Minibinder substitutions against a Xanthomonas DUF4189 protein

The starting design was a 94-residue minibinder modelled against a DUF4189 domain-containing protein from Xanthomonas, or possibly one domain of it. All structures and changes in binding described here came from computation, and none was checked by experiment.

Target sequence: MSAPPPRPTGEWIKTWVAIVNADSTQEAWASSRMLSKEQAEDDALDQCRVAGYKGCTVTFTYRNQCVAISSPSSGATQGGIAGRADLAKAKSAAVGICKKNGGSGCSVIYSECSEPVFKKF

Starting binder: QSKSKISLSLLIFLILLATLYARQYKKGGRGSAALLELEERIRRYLRRYGIDAEEFFAYAEEAADDFDLGDDDDDFEFSFDFDFFRALLPPPPP

Co-folded model of the target and the binder:
Amino acid sequence: MSAPPPRPTGEWIKTWVAIVNADSTQEAWASSRMLSKEQAEDDALDQCRVAGYKGCTVTFTYRNQCVAISSPSSGATQGGIAGRADLAKAKSAAVGICKKNGGSGCSVIYSECSEPVFKKF
Amino acid sequence: QSKSKISLSLLIFLILLATLYARQYKKGGRGSAALLELEERIRRYLRRYGIDAEEFFAYAEEAADDFDLGDDDDDFEFSFDFDFFRALLPPPPP
Repeated sequence: MSAPPPRPTGEWIKTWVAIVNADSTQEAWASSRMLSKEQAEDDALDQCRVAGYKGCTVTFTYRNQCVAISSPSSGATQGGIAGRADLAKAKSAAVGICKKNGGSGCSVIYSECSEPVFKKF
Repeated sequence: QSKSKISLSLLIFLILLATLYARQYKKGGRGSAALLELEERIRRYLRRYGIDAEEFFAYAEEAADDFDLGDDDDDFEFSFDFDFFRALLPPPPP
């Protein structure tokens, strides 16, 4: 007779990002690693409203992805953007695009991820 | 609770909006409900800053032709021109 398999102690849950903008500012507010789309939206909206801005609006949401944007320091006017499941891969892909376009001194100027989190039962 | 605050320049944000539009365009095609909703949200944002929506969407649709989706919806990549987005920006405040 064999022992029954161990019971799982939790599960991996894909998470959400929401980006919120407001009137008369170039700033944005982001939630990340939220367990639902609604939680992500509410958190980012709350951040914007607590900061005292009017017209706080969810501009976009995404789930379980890493995004990176690259820029050259010279040699071109084009940058690259890439989305991958892994941050290092997203950054490498974005920089690769920048270099392919003829850019020098290509570096990541923005990145964000919404990786899964482990939730205990 | 882990909260993340991001301070994004308008330039970066426009690049992100164009990327999202191009991605959704490739996924659902012109006229899909998801694309129409995203377009409406972007138009409201662009209107706040006096940014030409026709120029923005023309660029994003052209970028979508070069947009590369992987086997699932998650992977993508493309190149964009900083000078285009800079030209869309309103003049800086005095």

The binder's first helix laid Ile12, Phe13, Leu16 and Leu20 across a hydrophobic sheet surface that included the target's Phe60, Ile69 and Tyr110. Its second strand and the residues just beyond, Phe76 to Phe82, paired backbone to backbone with the target between Thr77 and Gly83. From the second helix, binder Arg48 formed a salt bridge with target Asp23.

Round 1 tried S4Y+L10T+T19I+S79L, a predicted loss of affinity. On the binder's second strand, Leu79 reached target Gln78, Ile97 and Asn101, where serine had made only glancing contacts, and binder Ile19 added target Phe60. Tyr4 and Thr10 found no steady partner. The first helix lost contacts at positions 12, 13 and 16, so the added bulk may have unseated it.

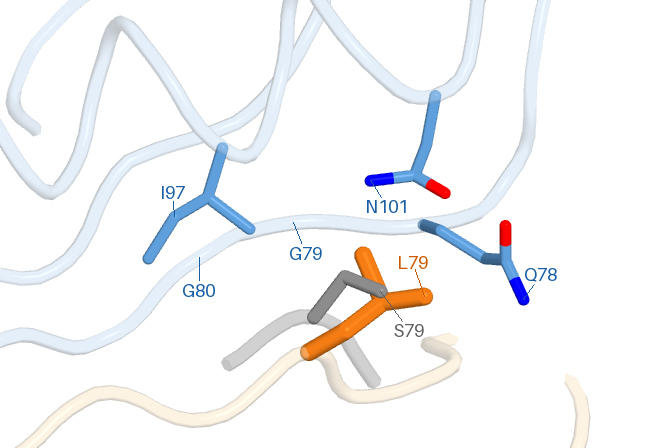
S79L, with the old side chain in gray, the new one in orange and target residues including Gln78, Ile97 and Asn101 in blue. Each close-up shows one of several predicted models, with close polar atoms joined by dashes; the description keeps to bonds found in a majority of the models.

In round 2, E77Q left predicted affinity essentially unchanged and was not kept. This second-strand position still lay against target Ala82 and Ile97, while its salt bridge to target Arg84 became a hydrogen bond. A neutral polar group apparently served as well as the charge.

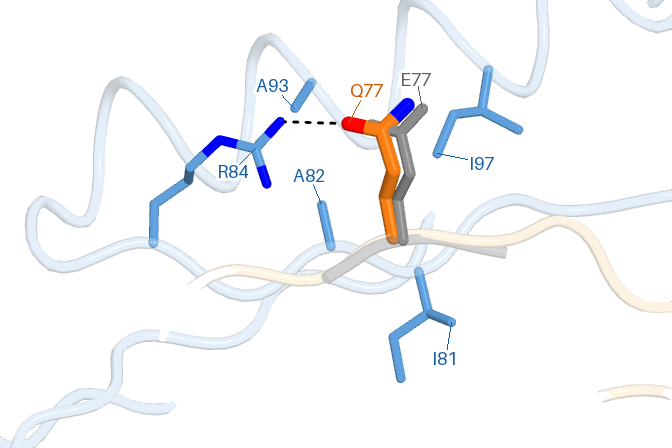
E77Q beside target Ala82, Arg84 and Ile97.

R48M+F76I+D81G+F82T, in round 3, was expected to reduce affinity sharply. The variant could not be placed reliably on the target. It lacked the arginine that had paired with target Asp23, the aspartate that had bonded to target Thr77, and the rings at both ends of the paired segment. Any of these could have mattered.

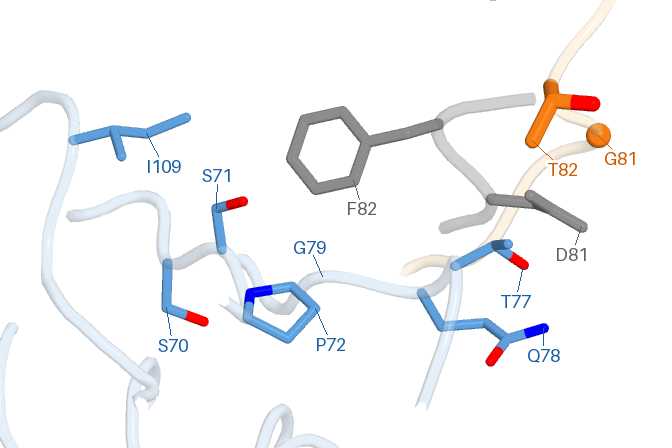
F82T and D81G laid onto the earlier pose, near target Ser71, Thr77, Gly79 and Ile109.

Round 4 combined L8F+R23K+L38Y+D75S and gave a large predicted loss. No dependable binding mode emerged. Binder Leu8 had touched target Tyr110 and binder Asp75 had touched target Arg84, whereas binder Arg23 and Leu38 had no steady target partners. Those contacts did not identify a cause.

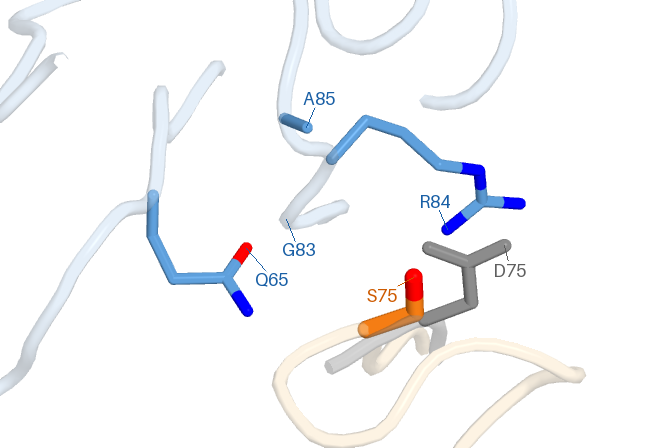
D75S near target Gln65, Gly83 and Arg84.

D75E followed in round 5, with no appreciable change in predicted affinity. The longer side chain kept both the negative charge and this binder loop's contact with target Arg84. Aspartate was retained.

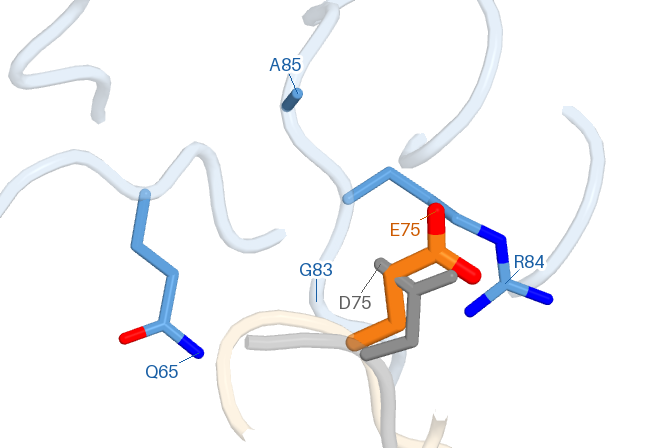
D75E near target Gln65, Gly83 and Arg84.

Round 6 tested K5S, which was also predicted to be neutral and was set aside. Near the binder's N-terminus, lysine had only brushed target Ala30 and Gln47, and serine made no lasting contact, so there was probably little to lose.

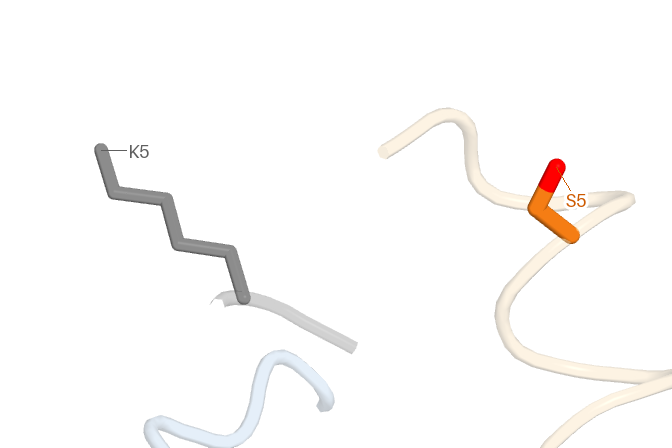
K5S, with the old binder laid onto the new pose and no target residue close enough to draw.

In round 7, E77Y was expected to reduce affinity greatly. The glutamate had sat against target Ala82 and Ile97 while pairing with target Arg84, but the tyrosine variant had no trustworthy placement. Since glutamine had been tolerated, the bulky, rigid ring was a likelier cause than the missing charge.

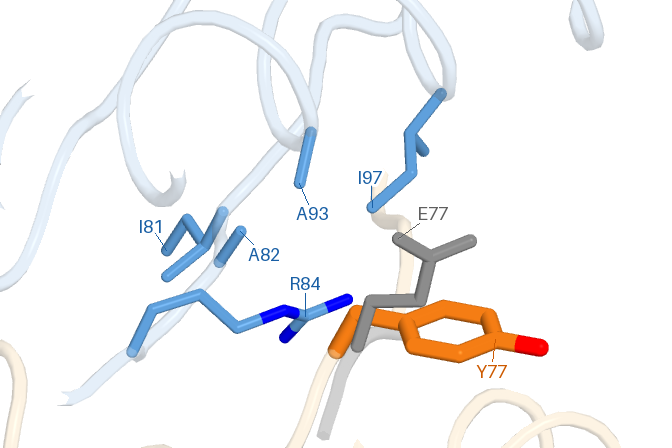
E77Y among target Ala82, Arg84, Ala93 and Ile97.

L8Y, in round 8, brought neither a predicted gain nor a loss and was not adopted. On the binder's first strand, tyrosine kept leucine's contact with target Tyr110 and added hydrogen bonds to it and to target Glu112. Such bonds may do little more than replace those made with water.

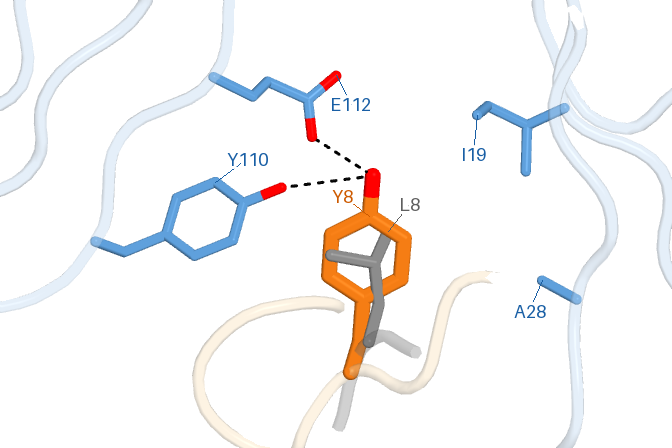
L8Y beside target Tyr110 and Glu112.

Round 9 introduced I6G+L17A+T19A+Y45R, which was expected to enhance affinity and became the best design so far. In the binder's second helix, Tyr45 had simply rested on target Asn21. Arg45 formed a salt bridge with target Asp23 and hydrogen bonds to target Thr57 and the backbone of Asn21, Ala22 and Gly55, a good match for a long, charged hydrogen-bond donor. Binder Ala17 and Ala19 kept the contacts with target Phe60 and Ile81, respectively. Binder Gly6 gave up target Ala30, while nearby Leu8 gained backbone pairing with target Ala28. The arginine was a plausible contributor, although it was not tested alone.

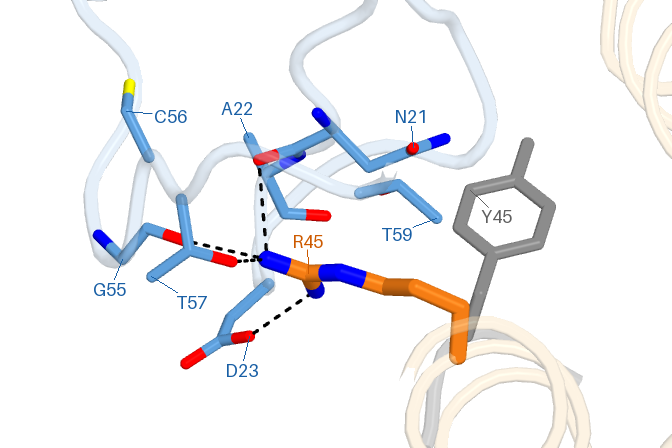
Y45R among target Asn21, Ala22, Asp23, Gly55 and Thr57.

L16S+L38F+R44A+F76L produced a predicted loss in round 10. Binder Leu16 had covered target Ile19, Phe60 and Tyr110, but serine only grazed the sheet. Binder Phe38 loosened the contact with target Phe60, and Ala44 dropped a hydrogen bond to target Thr57. Binder Leu76 preserved its backbone bonds but touched target Ile81 in place of Val67, Ala82 and Gly83. Thinner hydrophobic coverage may have been responsible.

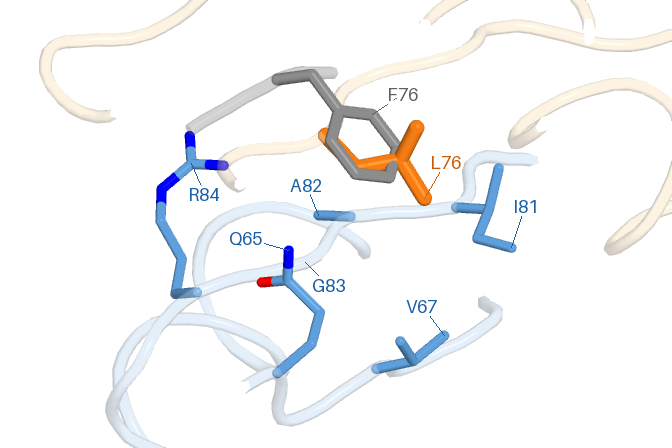
F76L near target Val67, Ile81, Ala82 and Gly83.

Round 11, L16F+R48K+D74E+S79T, was likewise expected to reduce affinity. Binder Phe16 kept target Phe60 and Tyr110 and exchanged Ile19 for Val67 and Ile81. Binder Lys48 preserved the salt bridge to target Asp23, Glu74 kept its backbone bond to target Gln65, and Thr79 settled against target Gln78. With so much retained, the contacts offered no clear explanation.

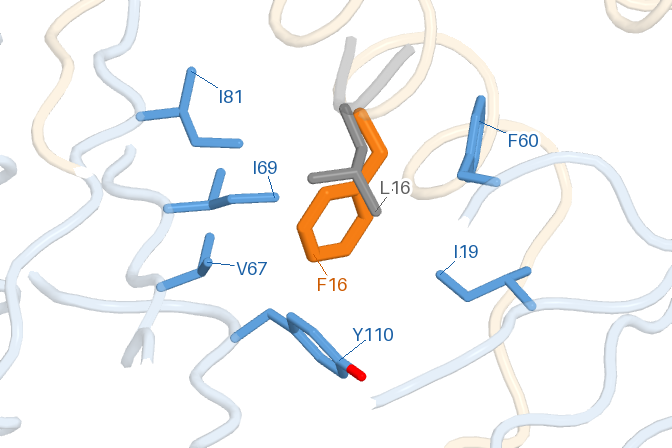
L16F among target Ile19, Phe60, Val67, Ile81 and Tyr110.

For S7W+I15E+R45Y+D81T, in round 12, the predicted loss was large. Restoring binder Tyr45 reduced the arginine's polar network to a contact with target Asn21. Binder Trp7 and Thr81 lost hydrogen bonds to target Glu27 and Thr77, respectively, and Glu15 put a charge where isoleucine had met target Ile69. The result fitted a role for Arg45 without isolating it.

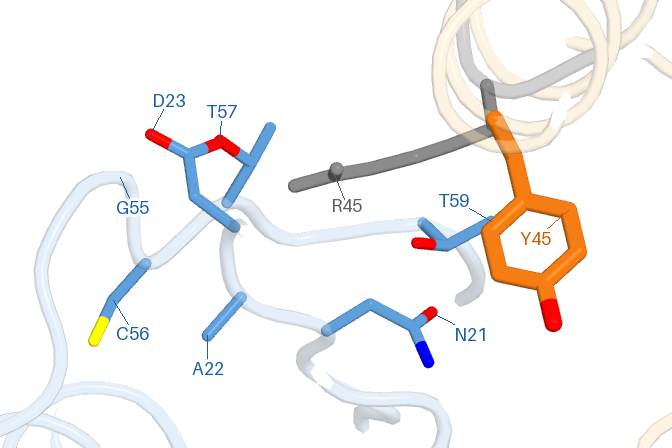
R45Y near target Asn21, Asp23, Gly55 and Thr57.

In round 13, S4A made no real difference to predicted affinity and was not kept. The binder's serine had skimmed target Gln47 and the alanine skimmed target Trp29, suggesting that this loop position contributed little.

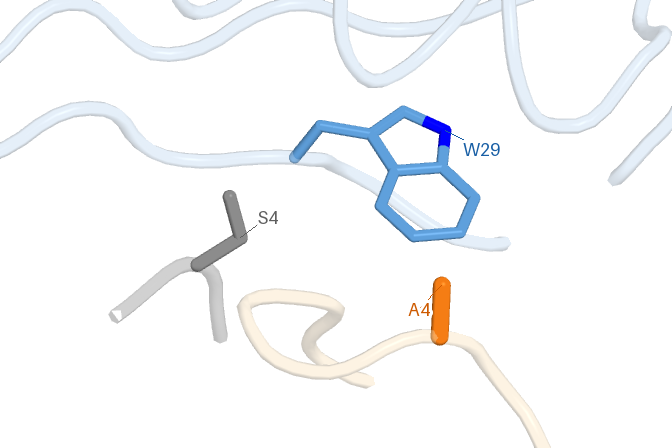
S4A near target Trp29, with the old binder laid onto the new pose.

R41H was expected to reduce affinity in round 14. In the binder's second helix, arginine had leaned on target Thr59, whereas histidine bonded to the backbone of target Val58. Elsewhere, binder Ser7, Leu16 and Leu20 lost contacts with target Trp29, Ile19 and Tyr62, respectively. The cost may have come from this wider shift rather than from position 41's own contacts.

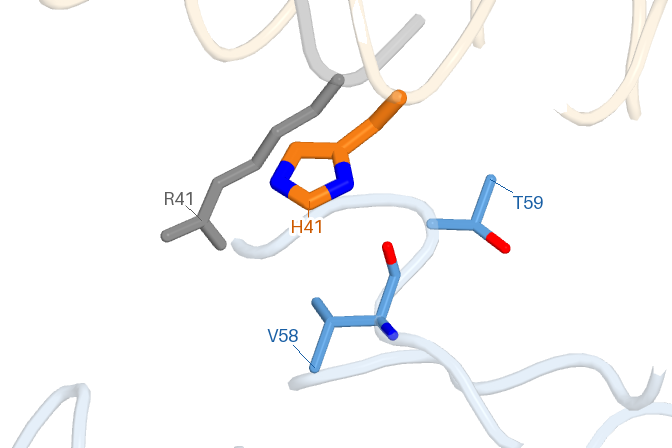
R41H beside target Val58 and Thr59.

Round 15 tested F13T, a predicted gain that became the best design so far. In the binder's first helix, phenylalanine had touched target Ile19, Asn21, Ala28, Thr59 and Phe60, while threonine kept only Phe60. Binder Lys3 newly reached target Ala51, Gly52 and Tyr53, although binder Ser7 and Leu16 lost some contacts. Removing the ring may have let the N-terminal region settle differently, but the contacts alone did not explain the gain.

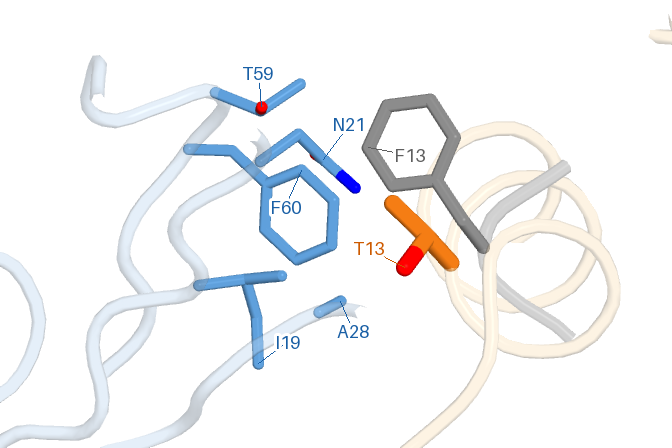
F13T among target Ile19, Asn21, Ala28, Thr59 and Phe60.

S7K+R23P+L38Y+F80Q, in round 16, was expected to reduce affinity severely. The complex could not be modelled with confidence. Glutamine replaced a binder ring that had covered target Ile69 and Gly79 to Ile81. Proline, which tends to disrupt helices, replaced a first-helix arginine bonded to target Gln65. Binder Ser7 had paired with target Ala28, and Leu38 had been marginal. No single substitution could be blamed.

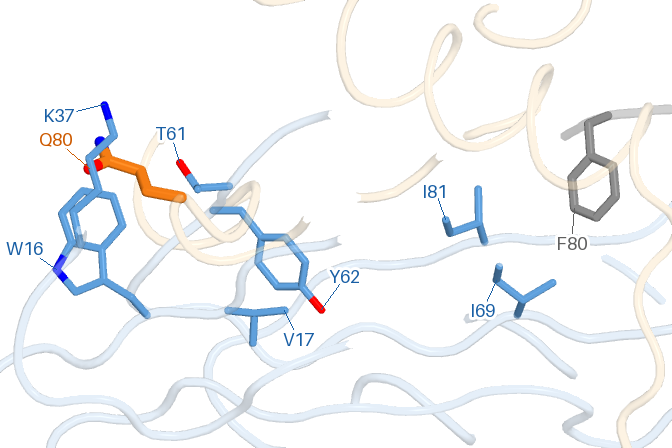
F80Q laid onto the earlier pose, with target residues including Tyr62, Ile69 and Ile81.

Round 17 tried L8M+R41L+F78M+F82Y, which left predicted affinity about level and was not adopted. Binder Met8 and Met78 preserved backbone pairing with target Ala28 and Ile81, respectively. Binder Tyr82 kept the ring's contacts and added a hydrogen bond to the backbone of target Ser70. Binder Leu41 gave up a salt bridge with target Glu41 but also removed a like charge near target Lys37, so these effects may have offset each other.

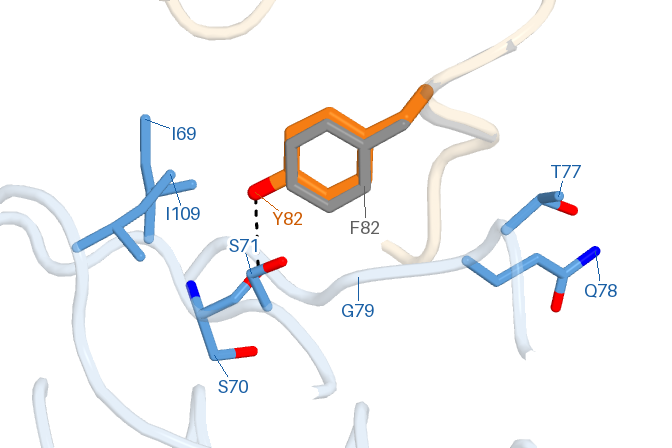
F82Y near target Ser70, Ser71, Thr77, Gly79 and Ile109.

The best design overall came from round 15 and carried I6G+F13T+L17A+T19A+Y45R. It showed a large predicted gain over the start, with a confidently modelled interface.

Final binder: QSKSKGSLSLLITLILAAALYARQYKKGGRGSAALLELEERIRRRLRRYGIDAEEFFAYAEEAADDFDLGDDDDDFEFSFDFDFFRALLPPPPP

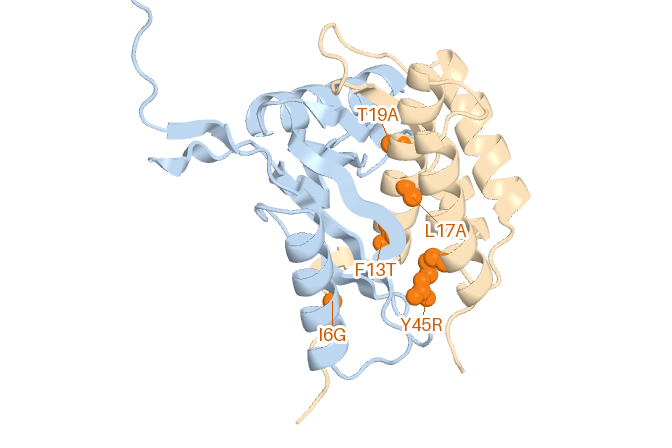
The final complex, with the target in pale blue, the binder in pale orange and side chains that differ from the start as orange spheres.

The predictions favored a binder that paired its backbone with the target from Thr77 to Gly83 and at Ala28, and covered the sheet between with hydrophobic side chains. Binder Ile12, Ile15, Leu16 and Leu20 supplied that cover around target Phe60 and Ile69, while Phe76, Phe80 and Phe82 lay along the paired segment. Tyr82, Met78 and Met8 were tolerated together. Small residues suited binder positions 13, 17 and 19, though only Thr13 was tested alone.

At the polar edges, the predictions favored binder Arg45 and Arg48 facing target Asp23, arginine over histidine at binder position 41, and glutamate or glutamine at position 77 beside target Arg84. The clearest thing to avoid was tyrosine at 77. Polar replacements at binder positions 15, 16, 80 and 82, and aromatic rings at 38, appeared only in combinations with predicted losses, so their individual costs remained uncertain. Extra contacts alone did not reliably bring a predicted gain.